User: The target is a bacterial DUF2442 domain-containing protein.

Target sequence: MTKSRGKQLVICVDNEGYEVSLEKRKIYVSLRDPAAEKLDMLRIVDESGEDYLYPKTFFREIALPLAVKRAVLAA

Starting nanobody, numbered sequentially: DVQLVESGGGLVQAGGSLRLSCAASGFTYEIKQEYWGRQAPGKGREWVSGIKWKDGKTAYASSVKGRFTISRDNAKNTLYLQMNNLKPEDTALYYCAKQVSYDDDDSGYYSLAYWGQGTQVTVSS

Folding the sequences together gives this model.
């Protein structure tokens, strides 16, 4: 229950060095990780389907209507 | 207990080189990724370089690409950062960090990242 509330959607704007793992202009799920955020990193479920820490600057947060956000997370 | 200890920092003149080490102990979880970060006085933290455990792929911040090299010695459980052609703007506290694989009952909010206290690098002009 708390894990799903800690999920955010971000769009990849930079993938230098990680071109196999991240695709630019694609939406990814970011999992809440307060320790990583203190280091200016985001916990991202990347193209492998596993979570990895990436620089925060690789992404931008996206604001979606709640119904859309829920549909994307449920998929 | 998990410990990360950085070493190899110091004072160096611009154009010089240093090699940082990050010795790890106490990890009982699978490491997924390792990276170096830095923080200059009065500035935010900056990601410098990362290396994925599974495939060994490396990545670098644009400010250090071509000058810094991240590497790992699995036998010594040690992460390295070779820093060449150092510039005064590289002056910072450098710290290593590791992301571990841990499934703690849907607890993705808990700290899955560990980091050390850091080692100071000072580059004089």
């Amino acid at each position: 229950m708390t894990k799903s509330r800690g999920k955010q959607l971000v769009i990849c704007v930079d993938n230098e060095g990680y071109e196999v793992s991240l695709e630019k202009r694609k939406i990814y799920v970011s999992l809440r990780d307060p320790a990583a955020e203190k280091l200016d990193m985001l916990r991202i479920v990347d193209e492998s389907g596993e979570d990895y820490l990436y620089p925060k600057t690789f992404f931008r947060e996206i604001a979606l209507p709640l119904a859309v956000k829920r549909a994307v997370l449920a998929a | 207990d998990v410990q990360l200890v950085e070493s190899g920092g110091g004072l160096v003149q611009a154009g010089g080189s240093l090699r940082l080490s990050c010795a790890a102990s106490g990890f009982t979880y699978e490491i997924k990724q390792e990276y170096w970060g830095r923080q200059a006085p009065g500035k935010g933290r900056e990601w410098v370089s990362g290396i994925k455990w599974k495939d060994g792929k490396t990545a670098y911040a644009s400010s250090v690409k071509g000058r810094f090299t991240i590497s790992r010695d699995n036998a010594k459980n040690t992460l390295y950062l070779q820093m060449n052609n150092l510039k005064p703007e590289d002056t910072a506290l450098y710290y290593c960090a590791k992301q571990v694989s841990y499934d703690d009952d849907d607890s993705g909010y808990y700290s899955l990242a560990y980091w050390g206290q850091g080692t100071q690098v000072t580059v004089s002009s």

Model: All structures and binding effects discussed here are computed, not measured.

User: Binder Tyr109, in CDR3, rests against target Arg32. Rate Y109N as positive, negative or null for affinity.

Model: Null, most likely. Asn109 makes no lasting contact with the target, which suggests that touching Arg32 is dispensable. The starting nanobody remains the working design.

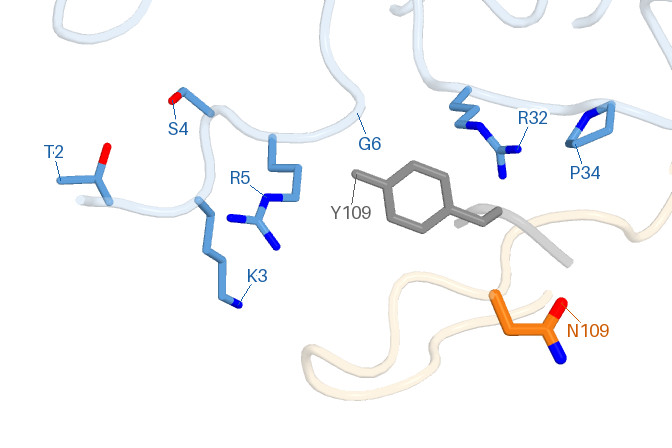
Y109N near target Arg32 and Pro34, with the old side chain gray, the new one orange and target residues blue. The close-ups each come from a single predicted structure, whose polar contacts are dashed; the text goes by what most predictions agree on, which may be fewer bonds.

User: Binder Leu112, also in CDR3, lies against target Arg43. Does L112Y, together with Y109S, improve affinity?

Model: No, predicted affinity is about steady. Neither new residue holds on to the target, and binder Gln99 loses a hydrogen bond to target Asp51. These contacts appear to add little. Neither substitution is kept.

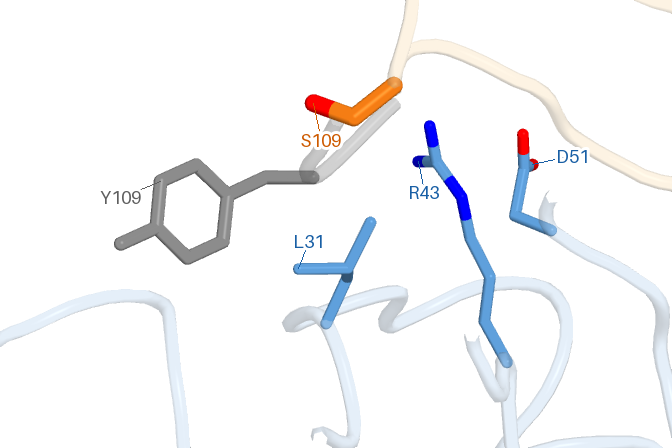
Y109S with target Leu31, Arg43 and Asp51, the old binder overlaid on the new pose.

User: In CDR1, binder Lys32 forms salt bridges with target Glu50 and Asp51 and hydrogen-bonds to the Asp51 backbone. Tell me what K32F plus L112D does to affinity.

Model: The pair is predicted to lower it sharply and is discarded. No reliable bound arrangement emerges. Phenylalanine cannot pair with the target's acidic side chains, a plausible cause, though L112D may contribute.

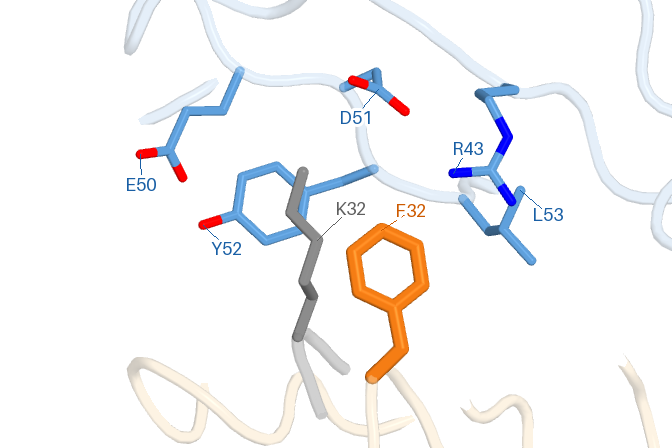
K32F beside target Glu50, Asp51 and Tyr52.

User: In CDR3, binder Tyr102 has no stable target contact, while Ala113 touches target Ala35. How would you rate Y102W with A113I?

Model: Positive, by prediction, and this variant becomes the working design. Ile113 keeps target Ala35 and reaches Leu39 and Leu53, while Trp102 finds no steady partner. Binder Trp47 and Lys65 gain contacts with target Phe58 and Glu16 respectively, and Tyr109 leaves target Arg32. The longer reach at 113 may help, but the substitutions cannot be credited separately.

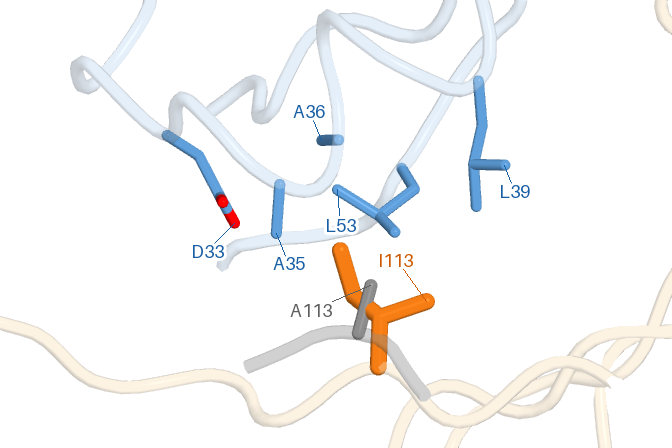
A113I among target Ala35, Leu39 and Leu53.

User: Binder Ala59, in CDR2, sits against target loop residues Gly17 and Tyr18. Does A59W strengthen binding?

Model: No, computed affinity stays about level, so alanine remains. The binder shifts, placing Trp59 against target Tyr54, Pro55 and Phe58. Binder Arg45 gains a salt bridge to target Asp40, but binder Trp47 and Lys52 lose their packing against target Tyr18. Gains and losses seem to cancel.

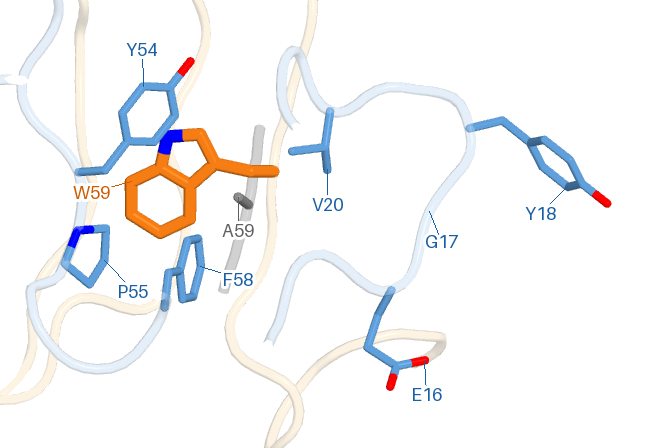
A59W with target Tyr18, Tyr54, Pro55 and Phe58.

User: Binder Tyr109 has no steady partner in the working design. Tell me what Y109R does to affinity.

Model: It is expected to leave it essentially unchanged, and is not adopted. Arg109 also stays free of the target, probably explaining the tolerance, although binder Gln33 gains a hydrogen bond to target Tyr18.

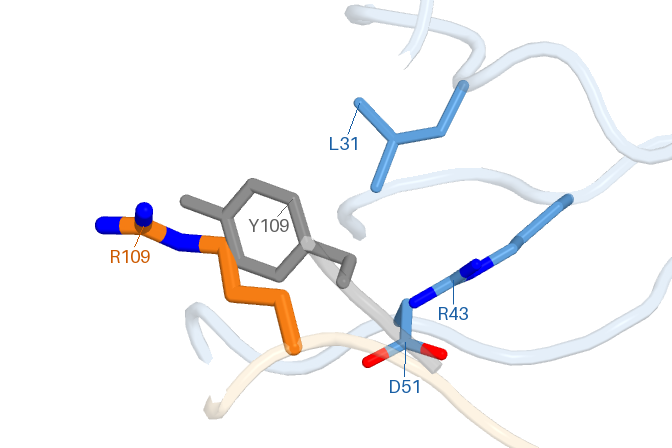
Y109R with target Leu31, Arg43 and Asp51.

User: Binder Gln33, in CDR1, touches target Tyr52 and hydrogen-bonds to the target's Leu53 backbone. Ser111, in CDR3, bonds to target Asp33. Rate Q33Y with S111W.

Model: Strongly negative, most likely, so both are dropped. The complex cannot be modelled with confidence. Bulky rings may crowd places where smaller polar groups made hydrogen bonds, and either could be responsible.

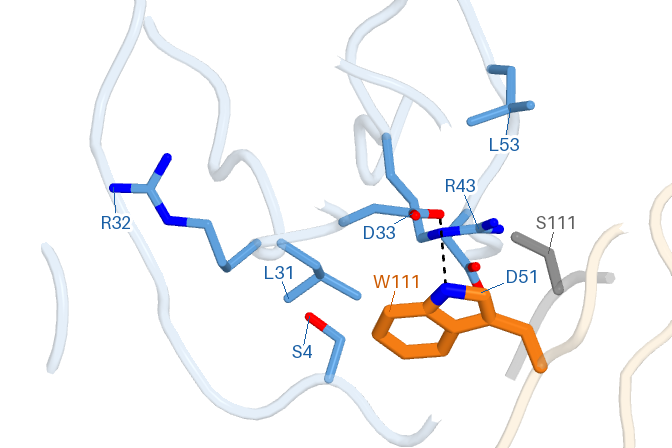
S111W near target Asp33 and Arg43.

User: Binder Lys57, in CDR2, grazes target Val20, while Ile113 contacts target Ala35, Leu39 and Leu53. Do K57S and I113Q improve affinity?

Model: Yes, predicted affinity improves greatly, and both enter the working design. Ser57 brushes target Gly17 and Tyr18, and Gln113 retains only target Leu53. The backbones of binder Gly50 and Ile51 now hydrogen-bond to target Tyr18, which loses contact with binder Trp47, and binder Lys52 settles against target Tyr54. Better seating of CDR2 may explain the gain, though neither substitution is tested alone.

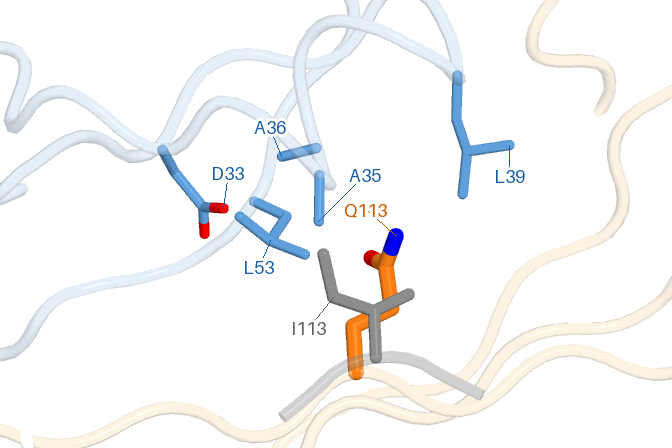
I113Q among target Ala35, Leu39 and Leu53.

User: In CDR3, binder Asp104 has no regular target contact, and Gln113 leans on target Leu53. What does D104Y with Q113D do to affinity?

Model: It lowers predicted affinity, so neither is retained. Tyr104 remains unengaged, while Asp113 loses Leu53 and only skims target Arg43. Binder Gln99 also stops packing against Leu53, and binder Ile51 and Ser111 lose hydrogen bonds. A short, charged side chain may suit this hydrophobic patch poorly, though D104Y could share the blame.

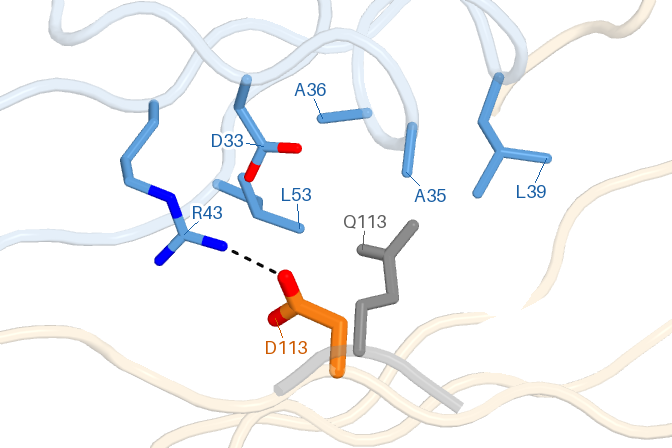
Q113D near target Arg43 and Leu53.

User: Binder Lys52, in CDR2, lies against target Tyr18, Tyr52 and Tyr54, hydrogen-bonds to Ser21 and Tyr54, and forms a salt bridge with Asp46. Rate K52L.

Model: Positive, according to the predictions, and it joins the working design. Leu52 nestles against target Tyr18 and Tyr54, while binder Lys54 takes over the bonds to target Ser21 and Asp46. Leucine probably suits the aromatic surface, and the neighboring lysine keeps the polar partners satisfied. That apparently outweighs binder Gln33 leaving target Tyr52 and binder Ile51 losing its bond to Tyr18.

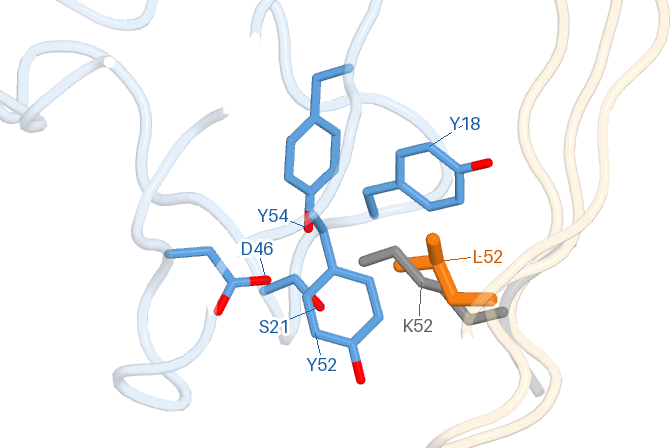
K52L among target Tyr18, Ser21, Asp46 and Tyr54.

User: Binder Ser57 now rests on target Tyr18, and Gln113 still meets target Leu53. Is affinity improved by S57R with Q113D?

Model: No, it is predicted to drop steeply, and the variant is set aside. There is no dependable structure to inspect. Arginine may be too long beside Tyr18, and Asp113 appears in an earlier unfavorable variant, so both are suspect.

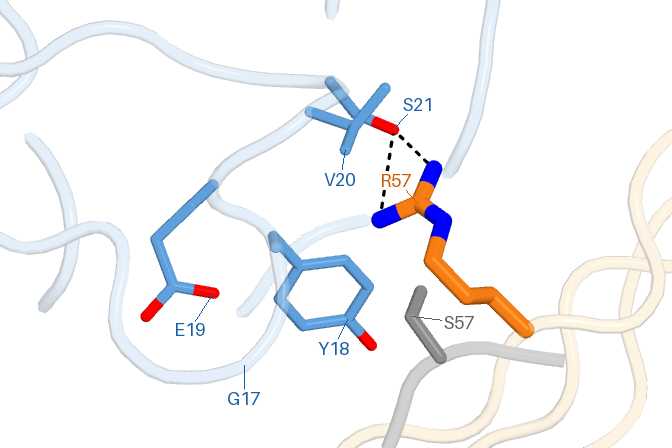
S57R beside target Gly17, Tyr18 and Val20.

User: Binder Leu52 contacts target Tyr18 and Tyr54. Gln99, in CDR3, touches target Tyr52 and Leu53 and hydrogen-bonds to the target backbone at Asp51 and Leu53. Tell me how L52W with Q99Y affects affinity.

Model: Computed affinity falls a long way, so the working design stands. The binder finds no convincing placement. Tyrosine probably cannot reproduce glutamine's bonds to the target strand, and tryptophan may overfill the space at binder position 52.

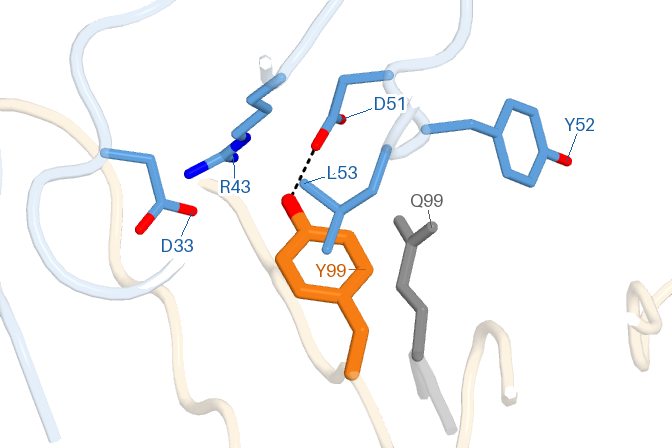
Q99Y beside target Asp51, Tyr52 and Leu53.

User: Binder Tyr35, in CDR1, presses against target Met41. Is Y35L positive, negative or null?

Model: Negative, most likely, so tyrosine stays. Leu35 still touches Met41, but binder Lys32 loses its salt bridge to target Glu50 and approaches the like-charged target Arg43. Binder Gln99 also loses part of its hold on the target strand. The larger ring may keep these neighboring contacts aligned.

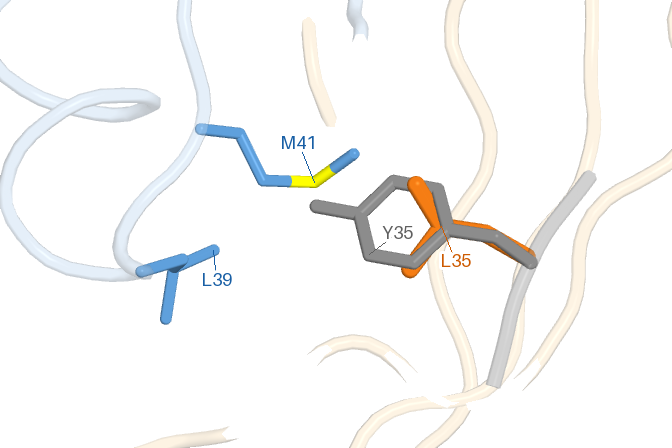
Y35L near target Leu39 and Met41.

User: Binder Gly50, in CDR2, hydrogen-bonds through its backbone to target Tyr18. Does G50S improve affinity?

Model: No, modelled affinity drops heavily, and glycine is kept. Ser50 also bonds to Tyr18, but binder Trp47 loses that ring and binder Leu52 loses target Tyr54. Even a small side chain seems to disrupt the close fit.

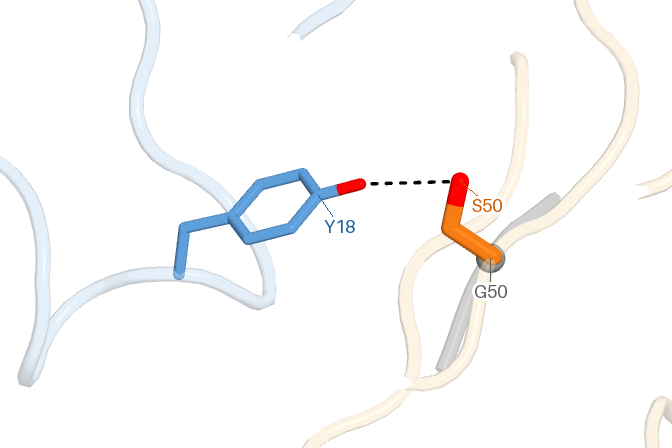
G50S beside target Tyr18.

User: Binder Tyr109 now lightly brushes target Arg32 and Pro34, while Gly50 bonds to target Tyr18. What does G50W plus Y109W do to affinity?

Model: A large decrease is predicted, and neither is carried forward. The bound geometry is uncertain. Crowding at binder position 50 is the likelier cause, since even serine fares badly there and position 109 tolerates other substitutions.

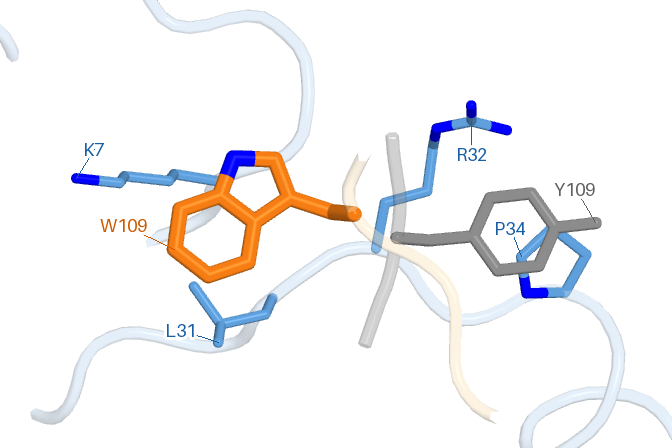
Y109W near target Arg32 and Pro34.

User: Binder Lys32 pairs with target Glu50 and Asp51 and touches Tyr52. Thr58, in CDR2, only just reaches target Gly17 and Tyr18. Rate K32N with T58M.

Model: Strongly negative, by prediction, so both are rejected. Asn32 keeps target Tyr52 but loses the salt bridges and the bond to the Asp51 backbone, while Met58 stays as peripheral as threonine. Losing the positive charge is the probable cause, although it is not isolated.

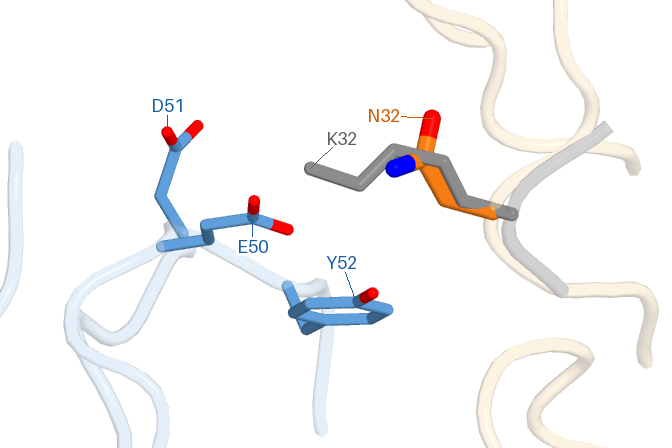
K32N beside target Glu50, Asp51 and Tyr52.

User: Which design is best overall?

Model: The working design carrying K52L, K57S, Y102W and A113Q relative to the start, which it far surpasses in predicted binding.

Final sequence: DVQLVESGGGLVQAGGSLRLSCAASGFTYEIKQEYWGRQAPGKGREWVSGILWKDGSTAYASSVKGRFTISRDNAKNTLYLQMNNLKPEDTALYYCAKQVSWDDDDSGYYSLQYWGQGTQVTVSS

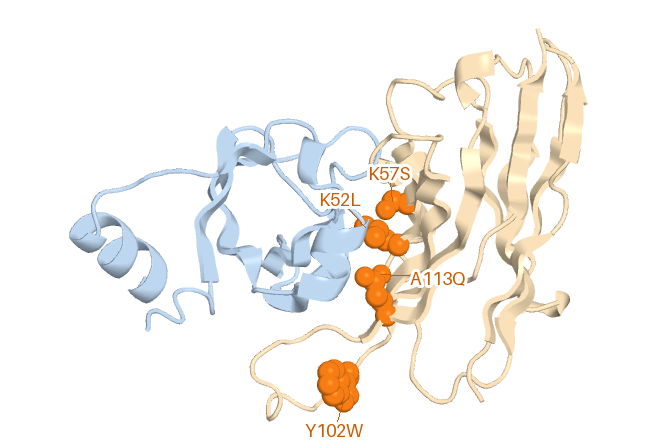
The final complex, with the target pale blue, the binder pale orange and side chains that differ from the start as orange spheres.

User: What does this target want from a binder?

Model: The predictions favor polar contacts along the target strand from Glu50 to Leu53: a positive lysine at binder position 32 for the acidic side chains, and glutamines at 33 and 99 for the backbone. Around target Tyr18 and Tyr54, they favor a snug CDR2, with Gly50, hydrophobic Leu52 and probably a small residue at 57, while binder Lys54 serves target Ser21 and Asp46.

Aromatic binder residues cover the hydrophobic surface, Tyr35 and Trp47 at target Met41, and Tyr95 and Trp115 at target Leu39. Binder position 113 seems to suit an uncharged side chain long enough to reach target Leu53, whereas changing position 109 offers little.

The predictions argue against adding a side chain at binder position 50 or trading the ring at 35 for leucine. Less certainly, because those substitutions come in pairs, they disfavor losing the charge at 32, aspartate at 113, and bulky rings at 33, 52, 99 or 111.